Student: The target is the Fic-like C-terminal domain-containing protein from Eubacteriales, possibly just one domain of it: MVAGDQAPPQAPPAAESEEEQQRIRKILEFCITPKSRQEIQAFIEIKDAKHFRLRILNPLIKGGLLKLTIPDKPTSPNQRYFS

The starting design is a 73-residue minibinder: SLARLARALFRFLYGNLGLNRLVALAIVSIFAESANEALNERVYERLKERYSPKKSRRVKRLFERIRRARARQ

Folding the sequences together gives this model.
């Protein structure tokens, strides 16, 4: 039996990469109207807040794909994010 | 071909613009596969705001070529 042809769990990184790409696409669609950090995290169902912030949210902001509604107060509790 | 254009866009976004790898792949997926024109336009506007006019025009040219290649399929 050749596991590589039918190997969903040990699938190549491309399958995991596709899921992550879809997640980013969904975030950008969701944020067409401004959303809080908590709303975005809940929408994509990521439990780890630090992972969400460092690996998902921050790269989108640094890449320029998400903007801040209060850019002069980055840590504002009223901050929202939009694409 | 669409696949060749998608690879060219990825190399530009990731290699030349320095975007995070997964973010660059997601943008390519959006331009190559998404019918959501509002999202396509917003993504392009965000890149235009962040990068020089020369770099943003190159993204636009690749996006337009991808759109035309999609239409032929």
């Amino acid at each position: 039996m050749v596991a590589g042809d039918q190997a969903p769990p040990q699938a190549p990184p491309a399958a995991e990469s596709e899921e992550e790409q879809q997640r980013i696409r969904k975030i950008l669609e969701f944020c067409i109207t401004p959303k809080s950090r908590q709303e975005i995290q809940a929408f994509i169902e990521i439990k780890d807040a630090k992972h969400f912030r460092l690996r998902i949210l921050n790269p989108l902001i640094k890449g320029g794909l998400l903007k801040l509604t209060i850019p002069d107060k980055p840590t504002s509790p009223n901050q929202r994010y939009f694409s | 071909s669409l696949a060749r254009l998608a690879r060219a866009l990825f190399r530009f976004l990731y290699g030349n613009l320095g975007l995070n790898r997964l973010v660059a792949l997601a943008i390519v997926s959006i331009f190559a596969e998404s019918a959501n024109e509002a999202l396509n336009e917003r993504v392009y506007e965000r890149l235009k705001e962040r990068y020089s006019p020369k770099k943003s025009r190159r993204v636009k040219r690749l996006f337009e070529r991808i759109r035309r290649a999609r239409a032929r399929q």

How does it sit?

Tutor: It rests mainly on its second and third helices. From the second, Leu22, Leu25, Ala26 and Ile30 follow the target helix from Ser17 to Arg25, while Val23 and Ile27 cover the target's hydrophobic patch of Pro59, Leu60 and Leu65. From the third, Leu39 lies against target Leu28 and Glu29, Arg42 and Arg46 hydrogen-bond to the backbone of target Ser83, and Glu49 pairs with target Lys67. All structures and binding effects here are computed, and none has been checked by experiment.

Student: With that as the baseline, what do the binder swaps N20I, A26L and R46E do?

Tutor: The mutant is predicted to bind far worse and has no reliable pose. In the baseline, Asn20 touches target Pro59, Ala26 touches target Ile24, and Arg46 lies along target Leu65, Lys67 and Ser83. Glutamate might ease repulsion from that lysine, but cannot donate arginine's hydrogen bond. No swap can be blamed individually.

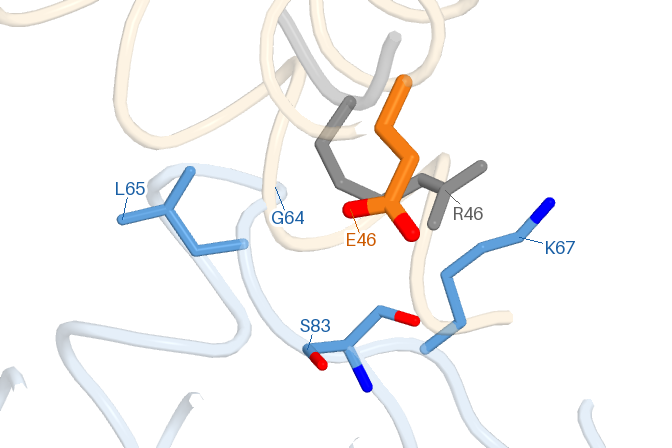
R46E overlaid on the earlier pose near target Leu65, Lys67 and Ser83, with the old side chain gray, the new one orange and target residues blue. These views use one predicted model apiece and draw its polar contacts as dashes; only those that persist from model to model count as bonds in the text.

Student: What about R42D alone?

Tutor: Predicted affinity decreases sharply. Arg42 packs against target Ile32 and bonds to the target's Ser83 backbone, whereas the mutant finds no convincing placement. Aspartate is short and negative, so it probably supplies neither the reach nor the hydrogen-bond donor.

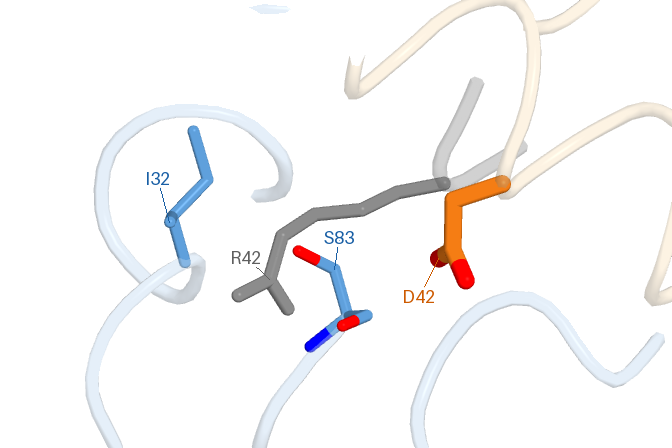
R42D beside target Ile32 and Ser83.

Student: And R21K, L39R and R42E together?

Tutor: That is a far poorer predicted binder, with its position unresolved. Binder Arg21 only grazes target Ser17, so the likelier causes are putting a charge where Leu39 meets target Leu28 and again making binder position 42 acidic.

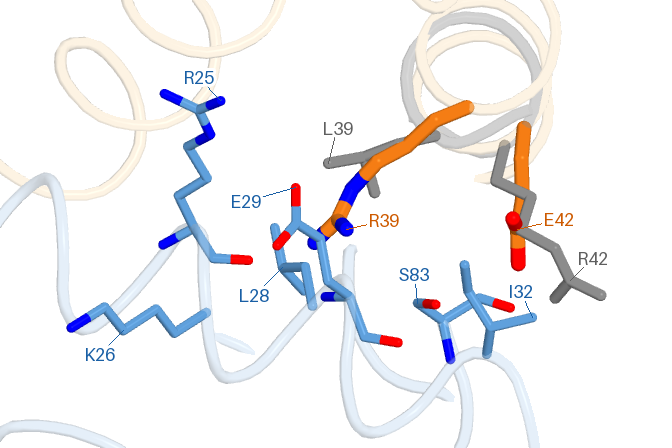
L39R and R42E overlaid on the earlier pose near target Leu28, Glu29, Ile32 and Ser83.

Student: How do L19W, L25H and L39Y fare?

Tutor: The mutant is far inferior by the score, and its docking is uncertain. The original leucines touch the target at Gly63, at Q21's helix position, and at Leu28 and Glu29, respectively. Rigid aromatic rings may fit those surfaces badly, though their effects cannot be separated.

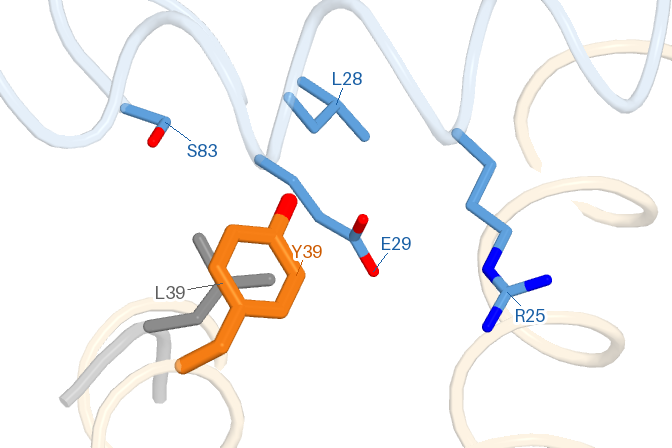
L39Y near target Arg25, Leu28 and Glu29.

Student: What happens with R21S, S34H and N36R?

Tutor: Predicted affinity decreases greatly, and no dependable pose emerges. The original residues only brush target Ser17, Arg25 and Glu29, so their contacts do not explain such a large loss.

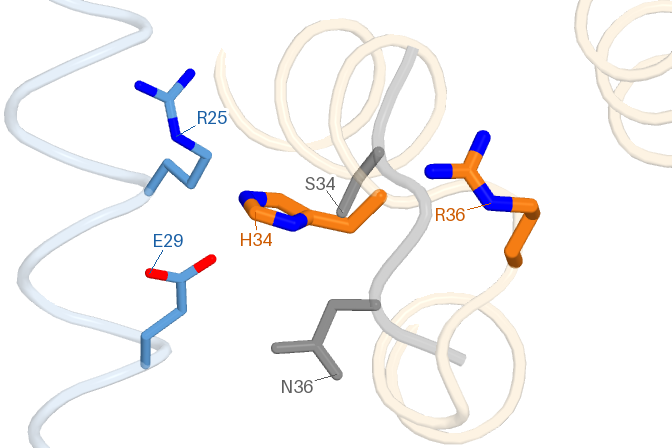
S34H and N36R near target Arg25 and Glu29.

Student: And L19F by itself?

Tutor: It is predicted to bind worse. Phe19 rests on target Gly63 just as Leu19 does. The ring finds no new partner, but the contacts leave the penalty unexplained.

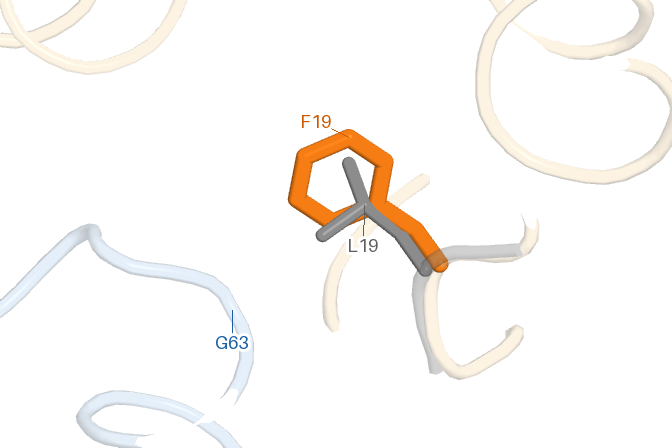
L19F beside target Gly63.

Student: What does R50H do?

Tutor: Predicted affinity increases greatly, and this mutant becomes the baseline. His50 keeps arginine's hydrogen bond to the backbone of target Lys62 and its contact with target Gly63, then adds target Gly64. Binder Tyr51 also gains a hydrogen bond to the Gly63 backbone. Glycines leave the main chain accessible, and a compact ring that can hydrogen-bond plausibly settles against it better than a long, flexible arginine.

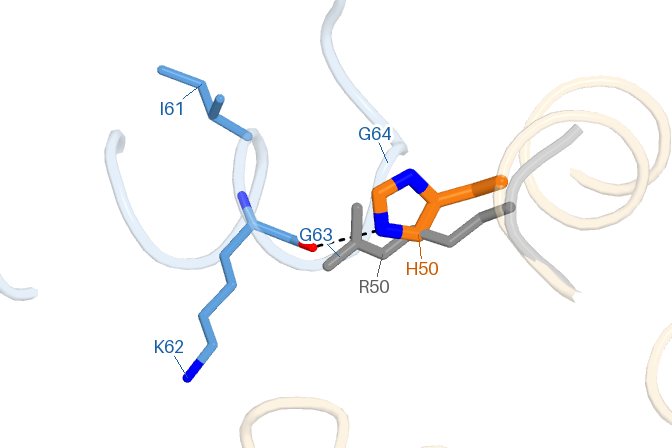
R50H beside target Lys62, Gly63 and Gly64.

Student: With His50 in place, what about L39N, R46K and E49A?

Tutor: This mutant is predicted to bind far worse and cannot be placed with confidence. Asparagine offers target Leu28 less hydrophobic surface, lysine may not reproduce Arg46's bond to target Ser83, and alanine cannot form Glu49's salt bridge to target Lys67. Any of these could contribute.

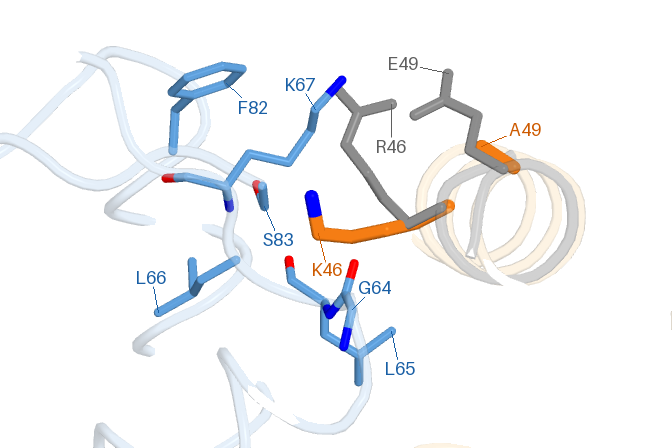
R46K and E49A overlaid on the earlier pose near target Leu65, Lys67 and Ser83.

Student: And L25N, E45N and H50R?

Tutor: The result is far inferior by the score. Asn25 still touches target Gln21, and binder position 45 has no steady partner either way. Arg50 gives up target Gly64, while binder Asn20, Ala26 and Leu47 lose target Pro59, Gln21 and Leu65, respectively. Undoing the histidine swap probably accounts for at least part of the drop.

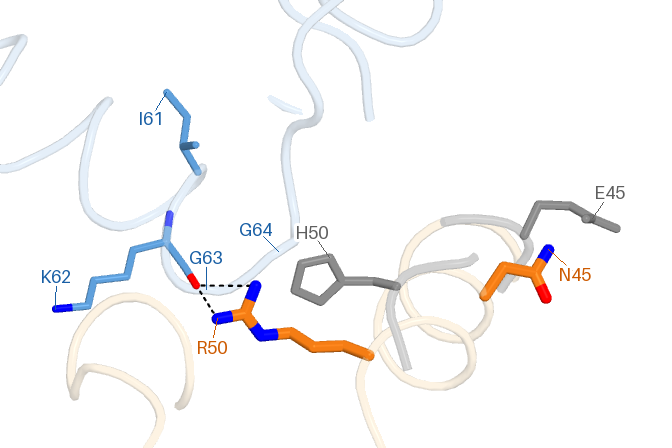
H50R and E45N with target Lys62, Gly63 and Gly64.

Student: What comes of L22Q, L39H and E49Y?

Tutor: A much poorer predicted binder. Gln22 stays on target Glu20, but His39 loses target Leu28, and Tyr49 abandons the salt bridge to target Lys67. Binder Val23 also leaves target Leu65, and Arg42 loses a bond to the target's Ile32 backbone. A new salt bridge from binder Glu33 to target Arg25 apparently cannot compensate.

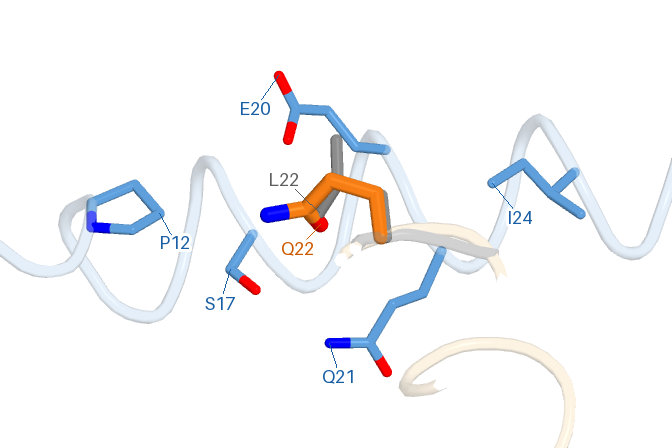
L22Q near target Ser17, Glu20, Gln21 and Ile24.

Student: How about R21F, I27P and R46H?

Tutor: Predicted affinity decreases steeply, leaving no trustworthy pose. Binder Arg21 has no steady contact, but Ile27 and Arg46 both lie on target Leu65. Proline may disrupt the second helix, and histidine may be too short to reach target Ser83.

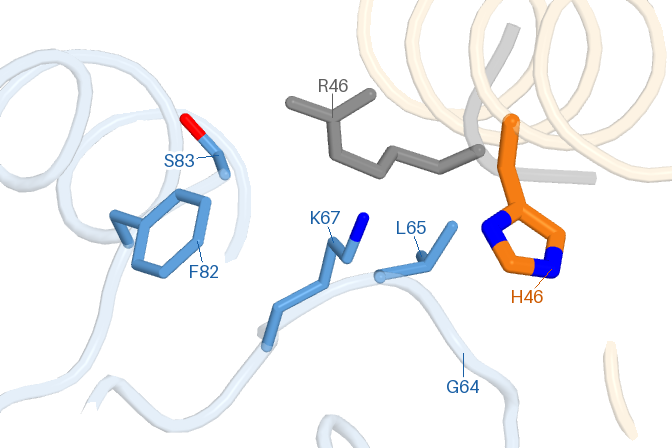
R46H overlaid on the earlier pose near target Leu65, Lys67 and Ser83.

Student: And A26Q, S29D and Y51T?

Tutor: That mutant is predicted to bind far worse, with no settled arrangement. Ala26 sits against target Gln21 and Ile24, where glutamine may be crowded, and threonine probably cannot reach target Gly63 as Tyr51 does. Binder Ser29 only skims the target, so aspartate's role is unclear.

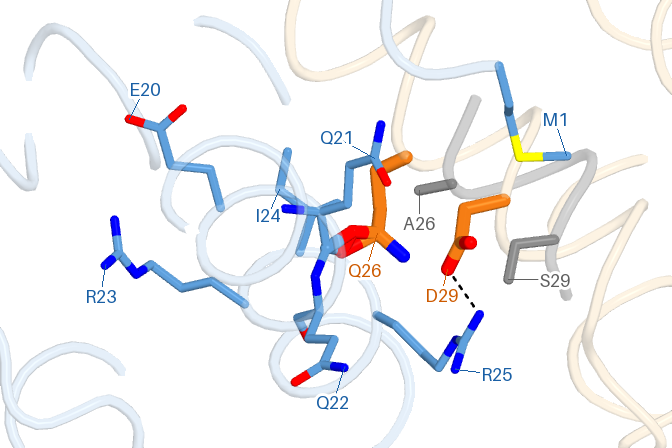
A26Q and S29D near target Gln21, Gln22, Ile24 and Arg25.

Student: What does N20M do alone?

Tutor: It makes a far poorer predicted binder, without a credible pose. Asn20 lies in a binder loop against target Pro59. A short polar side chain may support that loop's shape in a way methionine cannot, which would also fit the earlier mutant containing N20I.

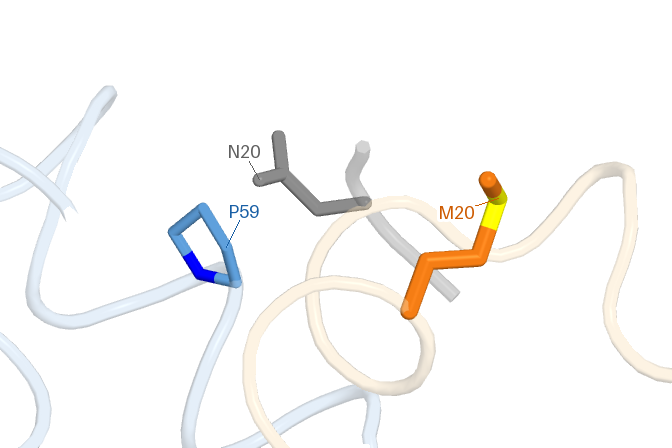
N20M overlaid on the earlier pose beside target Pro59.

Student: And S29E?

Tutor: Predicted affinity is about unchanged, so the baseline stays. Where serine makes only glancing contact, the glutamate forms a salt bridge with target Arg25, and binder Asn36 gains a hydrogen bond to target Glu29. Such polar pairs may only just repay the cost of shedding water.

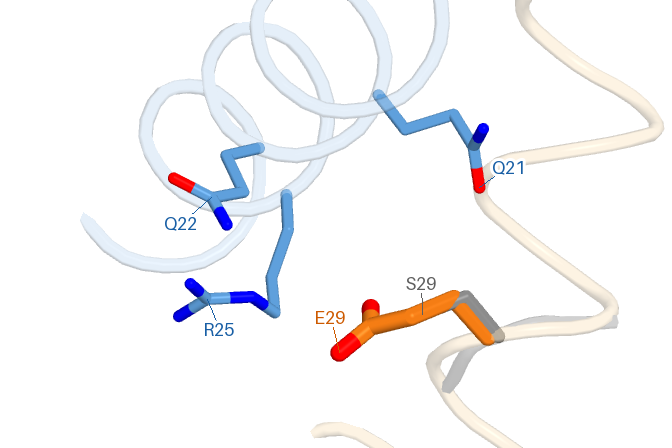
S29E near target Gln21, Gln22 and Arg25.

Student: What about L39Y, R42Q and H50R?

Tutor: The mutant is far inferior by the score and has no well-defined pose. It replaces the leucine on target Leu28, the arginine bonded to the backbones of target Ile32 and Ser83, and the histidine on target Gly64. Only the last swap has been compared in isolation, and there arginine is the less favorable choice.

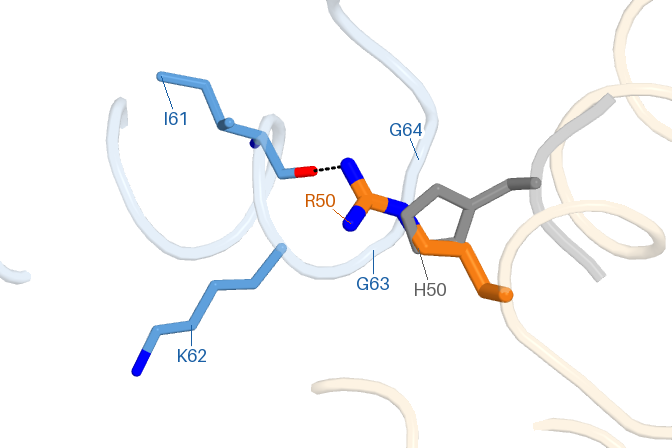
H50R beside target Lys62, Gly63 and Gly64.

Student: How does L22P fare?

Tutor: It is predicted to bind about equally well, and is not carried forward. Pro22 keeps the contact with target Glu20. Binder Val23 trades target Pro59 and Leu65 for Ile24, Asn20 leaves target Pro59, and Arg42 gains packing against target Ser83. Proline may be tolerated because this is near the helix's beginning, where its missing backbone hydrogen matters little.

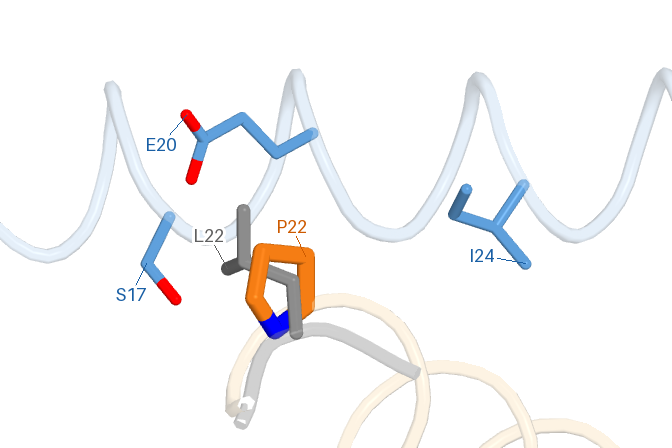
L22P near target Ser17, Glu20 and Ile24.

Student: And N20D, L25Q and R67K?

Tutor: This mutant is predicted to bind better and becomes the baseline. Asp20 stays on target Pro59, while Gln25 keeps leucine's contact with target Gln21 and adds a hydrogen bond to target Ser17. Binder position 67 has no steady contact before or after. Elsewhere, binder Glu33 pairs with target Arg25, and Val43 replaces Leu47 against target Leu65. The new hydrogen bond may help, but no single swap can take the credit.

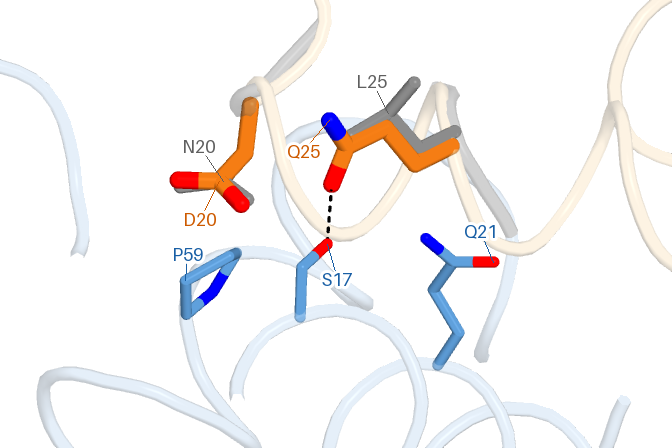
L25Q and N20D with target Ser17, Gln21 and Pro59.

Student: From there, what do N36Y, V43L and R46M do?

Tutor: Predicted affinity decreases sharply, and the placement becomes unreliable. In the baseline, Asn36 bonds to target Glu29, Val43 touches target Leu65, and Arg46 bonds to target Ser83. Methionine cannot make that bond, and the other swaps add bulk that may not fit.

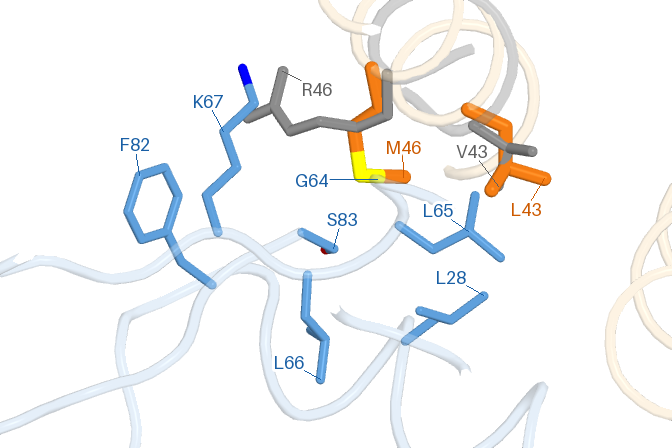
R46M and V43L near target Leu28, Leu65, Lys67 and Ser83.

Student: And L22I, Q25R and K67R?

Tutor: The mutant is about level by the score, so the baseline holds. Ile22 keeps target Glu20 but loses target Gln21 and Ile24. Binder Arg25 touches target Gln21 without bonding to Ser17, and binder position 67 still lacks a steady partner. The binder's Glu33 salt bridge goes, Val23 leaves target Pro59, and Leu47 replaces Val43 on target Leu65. That suggests neither the Ser17 bond nor that bridge is essential.

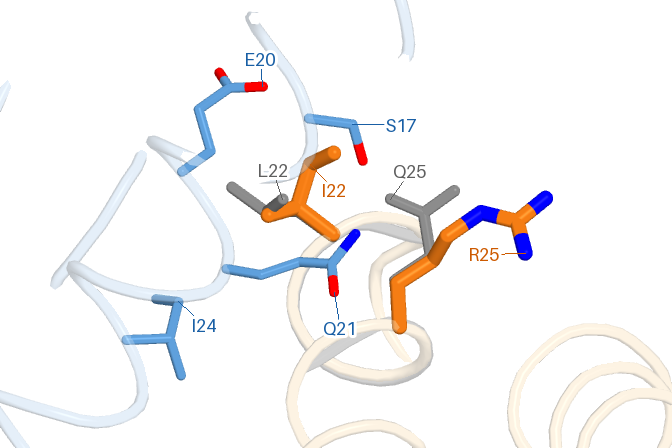
L22I and Q25R near target Ser17, Glu20, Gln21 and Ile24.

Student: Which design is best overall?

Tutor: The one carrying R50H, N20D, L25Q and R67K. It is predicted to bind far better than the start, with a confidently modeled interface: SLARLARALFRFLYGNLGLDRLVAQAIVSIFAESANEALNERVYERLKEHYSPKKSRRVKRLFERIKRARARQ

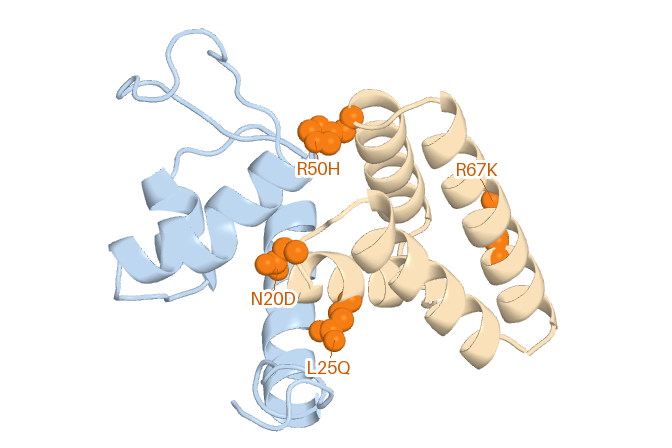
The whole final complex, with the target pale blue, the binder pale orange and side chains that differ from the start as orange spheres.

Student: So what does this target want from a binder?

Tutor: The predictions favor side chains that hydrogen-bond to its accessible backbone. Single swaps give the clearest evidence: compact His50 against target Lys62 to Gly64, and long Arg42 reaching target Ser83. They also favor a short polar residue, asparagine or aspartate, at binder position 20 beside target Pro59.

Combined swaps suggest, less firmly, keeping binder Arg46 and Tyr51 for further backbone bonds, Glu49 opposite target Lys67, and a small Ala26. Aliphatic side chains supply the hydrophobic packing, with Val23, Ile27 and Val43 around target Leu65 and Leu39 on target Leu28. Binder positions 22, 25 and 29 allow some variety.

On the binder, the predictions disfavor an acid at 42, methionine at 20, phenylalanine at 19 and a return to arginine at 50, and probably also polar or aromatic replacements for Leu39 and proline in the middle of the second helix.